Scientist: What stands out at this site is an aspartate in an exposed loop, followed by a threonine and a proline, with greasy helix surface close by. The target is a bacterial B12-binding domain-containing protein, and the binder is an antibody Fv with a heavy and a light chain. Here are the sequences, each chain numbered straight through from its first residue.
Target: MADFGGMQDAFVHCDQDKLVGLVNAALSEDTPAIDILNQGLIAGMDIVGEKMDNGDMFIPEVLMSARAMEAYVKF
Starting design: VH: QVQLQQSGAELVRPGTSVKVSCKASGYTFTDYLMEWIKQRPGQGLEWIGVIDPLFGYTNYNEKFRVKATLTADKSSSTAYMQLSSLTSDDSAVYFCARSGFRYWGQGTLVTVSA VL: DIVMTQAAPSVPVTPGESVSISCRSSKSVDEEDGGNILFWFLQRPGQSPQVLIYRISNRASGVPDRFSGSGSGTAFTLRISRVEAEDVGVYYCMQLVESPITFGSGTRLEIK

A model of the two together, with the target as the first chain:
């Protein structure tokens, strides 16, 4: 089972290594990339976005595929 | 039934380009990433890169970043890999595989011959 | 890049016996929070690779229980008990800990 809560926590605390590890673990479990995106990453951005003015500029850059995200997960 | 059907074998000359297709069926194409893998005859497997078919974003093995271009067509549920400036080192079987690596295409043999 | 090493290029086996195939990584894959991402594949002659084991020790759906994976850190083993003729092929390990994804060089299982 993918650890979406852990992905959200890693995103909120800017823990790139943990986030990448959890995303890759979810991919290895045959988790759909869209679920990782929506339930892990976008949900984590919603938590952070309560502190941000314009989420639209961040959302397009972060909506990359889970595998392609290694470059974007590095803040 | 999840299936990845690749295009047929290619015999091409050095310096040209080739485009390999991978048509997906049996699942929602944009829900998973598509991986591409190279296997030279009698040798092991090399990861080329990955594409997100929903948004078109890619991540490449740096070894292949100039050689390969990954694209996807959502309307036909088909991923593509183009190989440019072909040399004999590009002669190989090329596979597409869905993220998670449970489903692989049958492979496409590319032969580069002078 | 993480280098995956399979020291034995081939392993002969008598049908019905057991065999172990080794894989070593140049970097520990024991990272916390999902850092144990090692796969085993079988590629039978003329076929695409087929996943056998994911995350070191989990069998993929439909894979017989005579296949088992183990290991930690930098050393990993695929064990095949009661080898059958259909097990002939090349076995690859693969890491999904970091980009680029890398594979071992492969170990060919041959029936004596």
């Amino acid at each position: 089972m993918a650890d979406f809560g852990g992905m959200q926590d890693a995103f909120v605390h800017c823990d790139q290594d943990k986030l990448v590890g959890l995303v890759n673990a979810a991919l290895s479990e045959d988790t759909p990339a869209i679920d990782i995106l929506n339930q892990g990453l976008i949900a984590g951005m919603d938590i952070v976005g309560e502190k941000m003015d314009n989420g639209d500029m961040f959302i397009p850059e972060v909506l990359m595929s889970a595998r392609a995200m290694e470059a974007y997960v590095k803040f | 039934q999840v299936q990845l059907q690749q295009s047929g074998a290619e015999l091409v000359r050095p310096g040209t380009s080739v485009k390999v297709s991978c048509k997906a069926s049996g699942y929602t194409f944009t829900d998973y990433l598509m991986e591409w893998i190279k296997q030279r005859p009698g040798q092991g497997l090399e990861w080329i890169g990955v594409i997100d078919p929903l948004f078109g974003y890619t991540n490449y093995n740096e070894k292949f970043r100039v050689k390969a271009t990954l694209t996807a067509d959502k309307s036909s549920s088909t991923a593509y890999m183009q190989l440019s400036s072909l040399t004999s080192d590009d002669s190989a079987v090329y596979f597409c595989a869905r993220s998670g690596f449970r489903y692989w295409g049958q492979g496409t043999l590319v032969t580069v011959s002078a | 890049d993480i280098v995956m090493t399979q020291a034995a290029p081939s392993v002969p086996v008598t049908p019905g016996e057991s065999v172990s195939i080794s894989c070593r990584s140049s970097k520990s894959v024991d990272e916390e929070d999902g850092g144990n991402i090692l796969f085993w594949f079988l590629q039978r002659p003329g076929q695409s690779p087929q996943v056998l084991i994911y995350r070191i020790s989990n069998r993929a759906s439909g894979v017989p229980d005579r296949f088992s994976g183990s290991g930690s850190g930098t050393a990993f083993t695929l064990r095949i008990s009661r080898v059958e003729a259909e097990d002939v092929g090349v076995y690859y390990c693969m890491q999904l800990v970091e980009s680029p994804i890398t594979f071992g060089s492969g170990t060919r299982l041959e029936i004596k």

Colleague: That aspartate is Asp30. In the starting design it forms a salt bridge with heavy Arg98, while heavy Arg102 packs against it. Everything here is computed, not measured: a model predicts each variant's structure, and the binding changes come from how it rates the interface. I'll call the best design so far the incumbent.

Scientist: The first candidate joins heavy Y32L, in CDR-H1, with light Y54T, in the framework. What is the expected affinity change?

Colleague: A large decrease, so the start remains the incumbent. Heavy Tyr32 packs on target Asp30 and Pro32, and light Tyr54 on Glu29. The model finds no trustworthy pose for the variant. Both mutations remove an aromatic ring, which may matter, but the pair can't be separated.

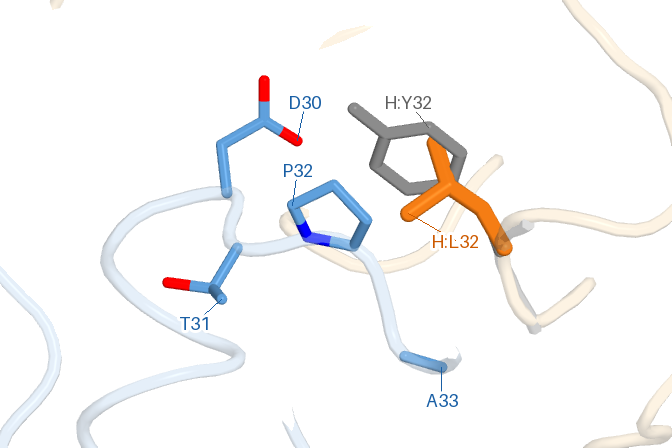
Heavy Y32L laid onto the earlier design's pose, near target Asp30 and Pro32; old side chain gray, new one orange, target residues blue. In every panel, a dashed line is a polar contact in that particular model; the discussion ignores those that don't recur across predictions.

Scientist: Next is heavy R102I, in CDR-H3. I need a binder at least as good as the incumbent. Does this clear the bar?

Colleague: No, it is predicted to fall far short, and the incumbent stays. Arg102's side chain hydrogen-bonds to the backbone of target Ser28 and packs on Asp30. With isoleucine there, no reliable pose emerges. Isoleucine has no charge and can't hydrogen-bond through its side chain, a likely reason for the loss.

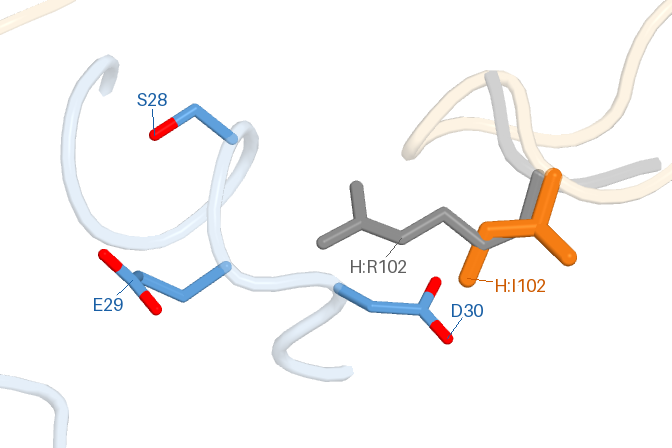
Heavy R102I laid onto the earlier design's pose, with target Ser28, Glu29 and Asp30.

Scientist: Then heavy G100R, in CDR-H3, with light S99G, in CDR-L3. Is the pair likely to make the binder stickier toward the target?

Colleague: No, much less sticky by prediction, and it isn't kept. Heavy Gly100 only grazes target Leu27 and Asp30, and light Ser99 has no steady contact. The variant's placement can't be trusted. Arginine may be too bulky for the spot glycine occupies, though the two mutations arrive together.

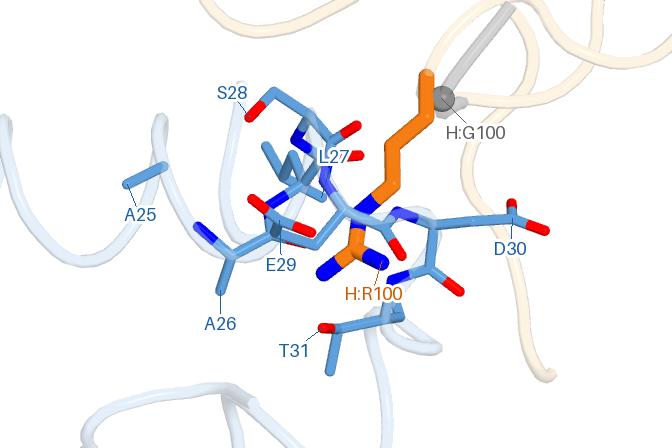
Heavy G100R laid onto the earlier design's pose, with target Leu27, Ser28 and Asp30 among the residues drawn.

Scientist: Heavy F55T, in CDR-H2, comes with heavy G100D. Does this candidate make the binder stickier to the target?

Colleague: No, the model expects it to be far less sticky, so the incumbent holds. Phe55 packs on target Leu37, and Gly100 sits lightly by Leu27 and Asp30. The interface is not confidently placed afterward. An acid near Asp30 would probably be repelled, but losing the Phe55 ring could be just as much to blame.

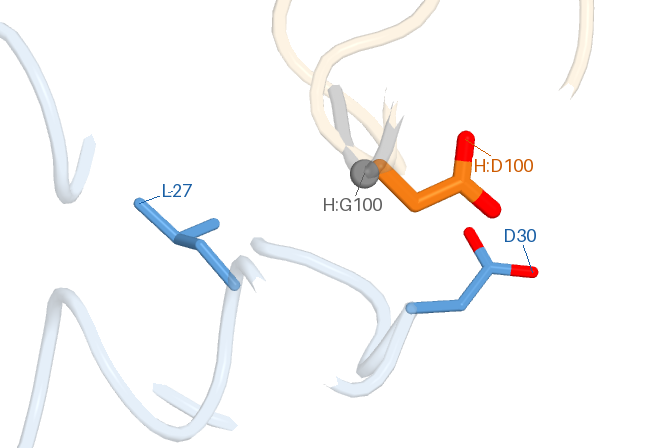
Heavy G100D laid onto the earlier design's pose, with target Leu27 and Asp30.

Scientist: Now heavy Y57G, in CDR-H2, alone. What is the expected affinity change?

Colleague: A large increase, and this variant becomes the incumbent. Tyr57 only brushes target Pro60 and Met64; Gly57 only brushes Val73. The whole pose shifts, at the cost of heavy Tyr32's packing on Asp30 and light Leu96's on Ser28. Removing a bulky side chain may let the binder settle differently.

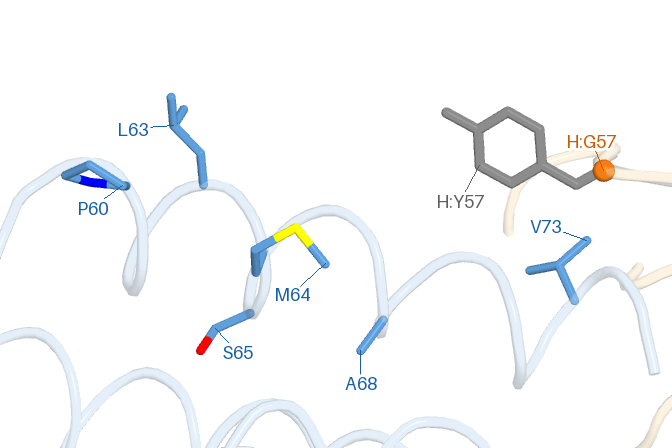
Heavy Y57G, with target Pro60, Met64 and Val73 among the residues drawn.

Scientist: On that background, heavy E35K, in CDR-H1, goes with light L96Y, in CDR-L3. Does the pair at least match the incumbent?

Colleague: Yes, and it is predicted to surpass it plainly, so both mutations carry forward. Glu35 has no steady contact in the shifted pose; Lys35 hydrogen-bonds to the backbone of target Phe75. Light Leu96 packs on Asn24 and Phe75; Tyr96 keeps both, adds Leu27, and its side chain also bonds to Phe75's backbone. Nearby, heavy Trp47 now packs on Phe75, Asp52 packs on Val73, and Asn59 bonds to Val73's backbone. Longer, polar-tipped side chains seem to suit this end of the target, but the two aren't tested apart.

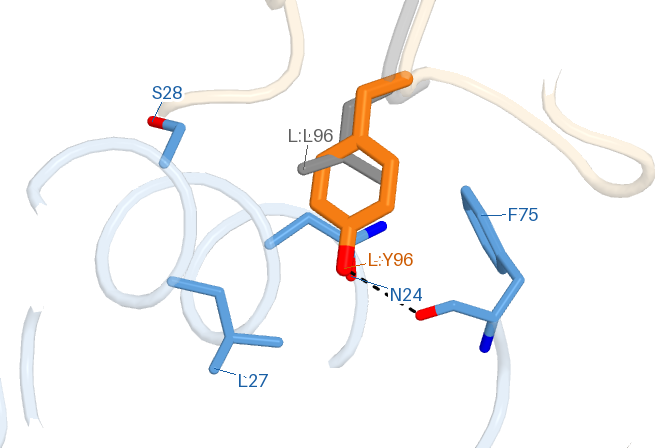
Light L96Y, with target Asn24, Leu27, Ser28 and Phe75.

Scientist: Heavy M34I, in CDR-H1, and light E98A, in CDR-L3, come together. Is the binder likely to get stickier?

Colleague: Yes, plainly stickier by prediction, and the pair is kept. The contacts don't really say why: heavy residue 34 has no steady contact before or after, and light residue 98 just grazes Phe75 both times. Elsewhere, heavy Phe55 gains packing on target Met69 and light Tyr96 gains a hydrogen bond to Asn24. Tyr96 loses Leu27, and light Arg55 no longer packs on Glu29 but keeps its salt bridge.

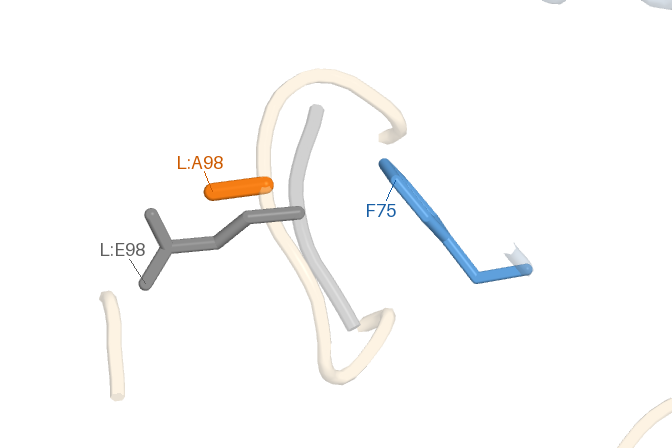
Light E98A, with target Phe75.

Scientist: Heavy L33F, in CDR-H1, is paired with light R55N, in CDR-L2. Does that make the binder stickier to the target?

Colleague: No, far less sticky in the model's view, and the incumbent stands. Leu33 packs on target Ala33 and Tyr72, while light Arg55 forms the salt bridge with Glu29. No dependable pose comes back. Asparagine is neutral and can't replace that salt bridge, but the larger Phe33 may also contribute.

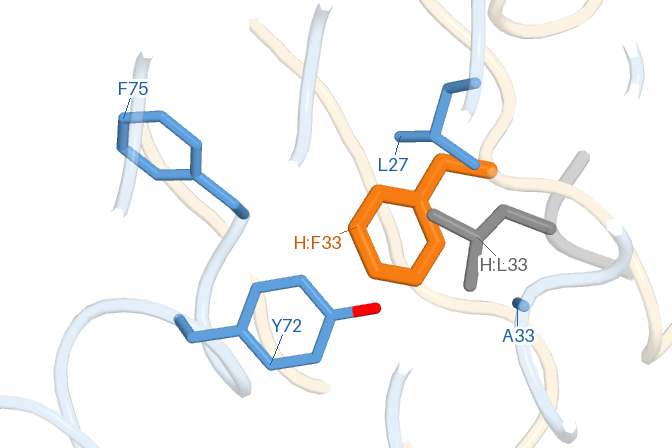
Heavy L33F, with target Leu27, Ala33, Tyr72 and Phe75.

Scientist: Back to heavy Tyr32, with Y32A alone. What is the expected affinity change?

Colleague: A large decrease, so it is dropped. Tyr32 now packs on target Pro32, and the alanine variant yields no pose worth trusting. Alanine has no ring to lay against the proline, which probably hurts.

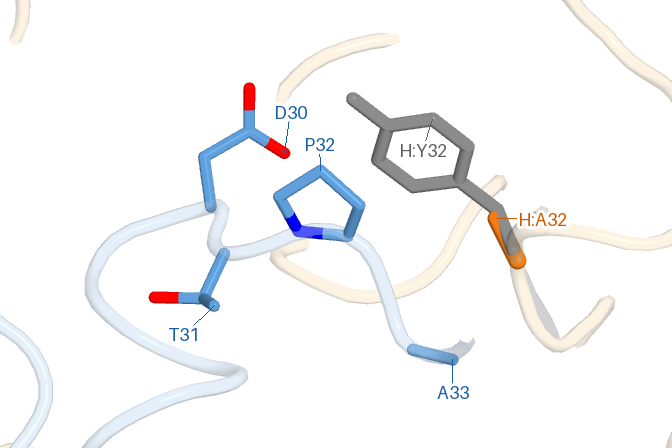
Heavy Y32A laid onto the earlier design's pose, with target Asp30, Thr31, Pro32 and Ala33.

Scientist: And heavy Y32F, which keeps the ring? Is it at least as good as the incumbent?

Colleague: No, it is predicted to fall short, by a clear but smaller margin, and it isn't adopted. Phe32 still packs on Pro32, yet light Tyr96 loses its hydrogen bond to Asn24. Only the hydroxyl has gone, so that polar group probably helps, even though no direct contact shows how.

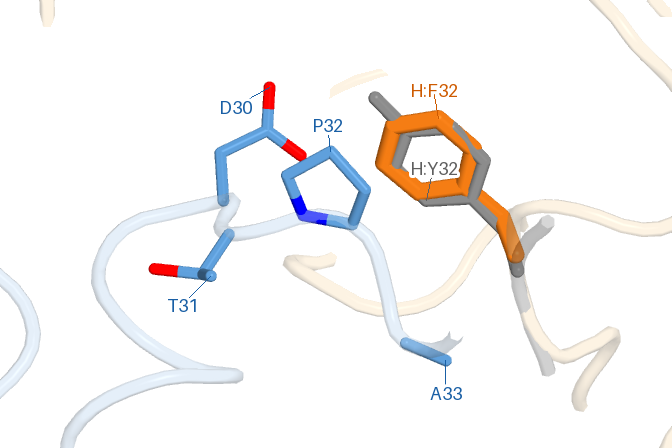
Heavy Y32F, with target Asp30, Thr31, Pro32 and Ala33.

Scientist: Heavy D31E, in CDR-H1, comes with heavy G100N. Is this likely to be stickier?

Colleague: No, likely much less sticky, and the incumbent is unchanged. Asp31 bonds backbone to backbone with target Ala33 and Ile34 and packs on Ile34; Gly100 lightly touches Leu27, Ser28 and Asp30. The variant gives no convincing pose, so the contacts can't show which mutation does the damage.

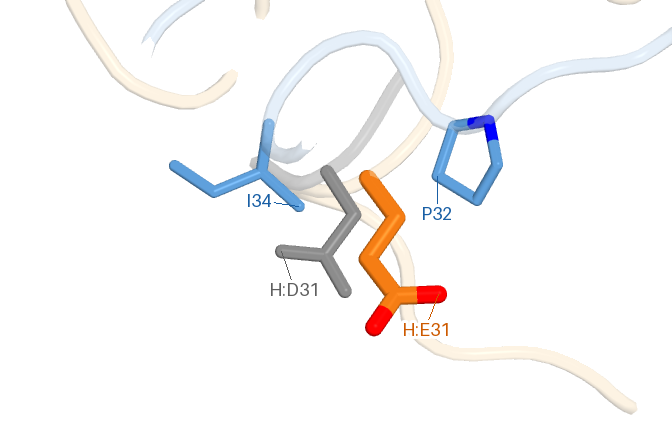
Heavy D31E, with target Pro32 and Ile34.

Scientist: Heavy D52E, in CDR-H2, and light I101T, in CDR-L3. Does this pair make the binder stickier?

Colleague: No, the prediction is plainly less sticky, and neither is kept. Glu52 packs on target Tyr72 and Val73 just as Asp52 does. Light Ile101 packs on Phe75, but Thr101 hardly reaches it. Heavy Phe55 also loses Leu37, and light Tyr96 its bond to Asn24. Threonine's smaller, more polar side chain may suit Phe75 less well, though the pair isn't split.

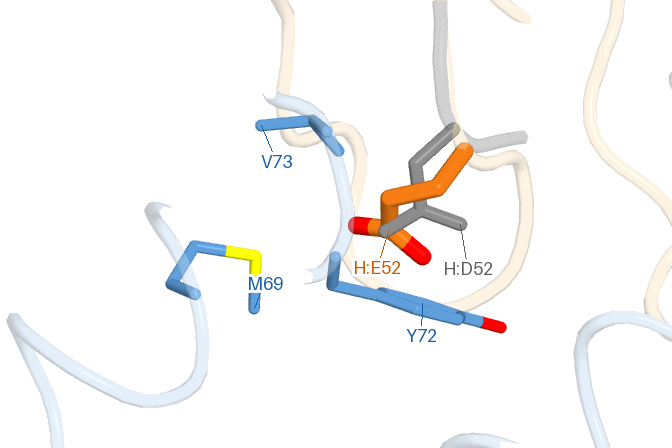
Heavy D52E, with target Met69, Tyr72 and Val73.

Scientist: Heavy L33V now stands alone. What is the expected affinity change?

Colleague: A large decrease, so Leu33 stays. Val33 loses Tyr72 and barely reaches Ala33. Heavy Val50 loses Val73, Phe55 loses Met69, and light Tyr96 swaps its Asn24 bond for packing on Leu27. The shorter side chain probably fills this greasy spot poorly.

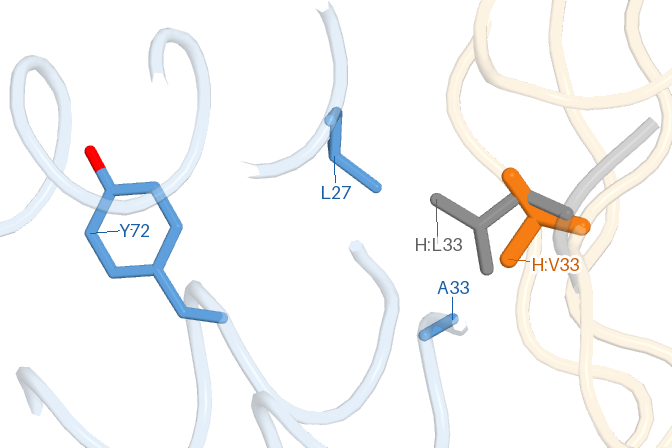
Heavy L33V, with target Leu27, Ala33 and Tyr72.

Scientist: Heavy D31I, also alone. Does it clear the incumbent's bar?

Colleague: No, it is expected to fall far short, and it isn't carried forward. Ile31 keeps the backbone bonds to Ala33 and Ile34, still packs on Ile34 and even adds Pro32. But the pose shifts, costing heavy Phe55 its packing on Met69 and light Tyr96 its bond to Asn24. The local contacts don't explain so large a drop.

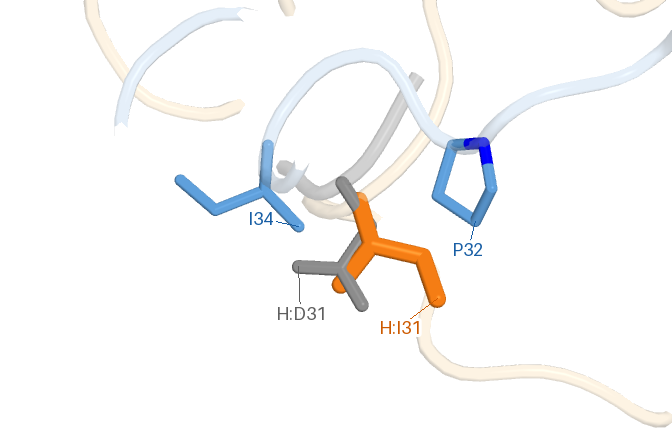
Heavy D31I, with target Pro32 and Ile34.

Scientist: Heavy L33H, then. Is it likely to make the binder stickier?

Colleague: No, likely far less sticky, so the incumbent remains. His33 still packs on Ala33 and Tyr72, but light Tyr96 loses its hydrogen bonds to Asn24 and to Phe75's backbone. Histidine is more polar than leucine, which may suit this greasy patch less.

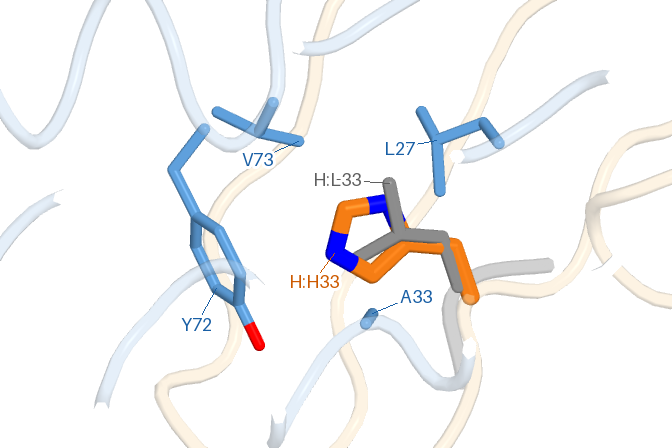
Heavy L33H, with target Leu27, Ala33, Tyr72 and Val73.

Scientist: Which design stands as the overall best?

Colleague: The one carrying heavy Y57G, E35K and M34I with light L96Y and E98A, predicted to bind far better than the start.
Final design: VH: QVQLQQSGAELVRPGTSVKVSCKASGYTFTDYLIKWIKQRPGQGLEWIGVIDPLFGGTNYNEKFRVKATLTADKSSSTAYMQLSSLTSDDSAVYFCARSGFRYWGQGTLVTVSA VL: DIVMTQAAPSVPVTPGESVSISCRSSKSVDEEDGGNILFWFLQRPGQSPQVLIYRISNRASGVPDRFSGSGSGTAFTLRISRVEAEDVGVYYCMQYVASPITFGSGTRLEIK

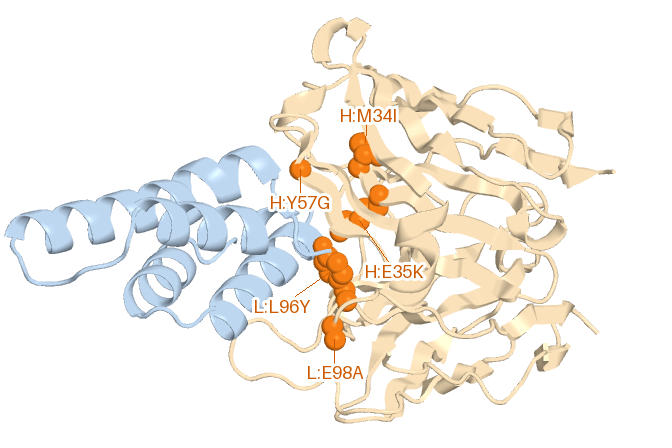
The whole final complex, target pale blue and binder pale orange, with side chains that differ from the start as orange spheres.

Scientist: So what does this target want from a binder?

Colleague: The predictions favor basic side chains by the acidic loop. Heavy Arg102 serves Ser28 and Asp30, and replacing it alone is costly. Heavy Arg98 pairs with Asp30 and light Arg55 with Glu29, though Arg98 is never varied and Arg55 only in company.

At heavy 32, keep tyrosine against Pro32: phenylalanine is worse, alanine far worse. At heavy 33, keep leucine against Ala33 and Tyr72, since valine and histidine each fail alone. Heavy Asp31 is best left as it is; isoleucine fails there even with its backbone bonds intact.

Around Phe75, Lys35 and light Tyr96 look favorable as a pair, and light Ile101 looks worth keeping, with less certainty. Heavy 57 favors glycine over tyrosine. Avoid bulk at heavy Gly100 too, but hold that loosely: arginine, aspartate and asparagine all fail there, each alongside another mutation.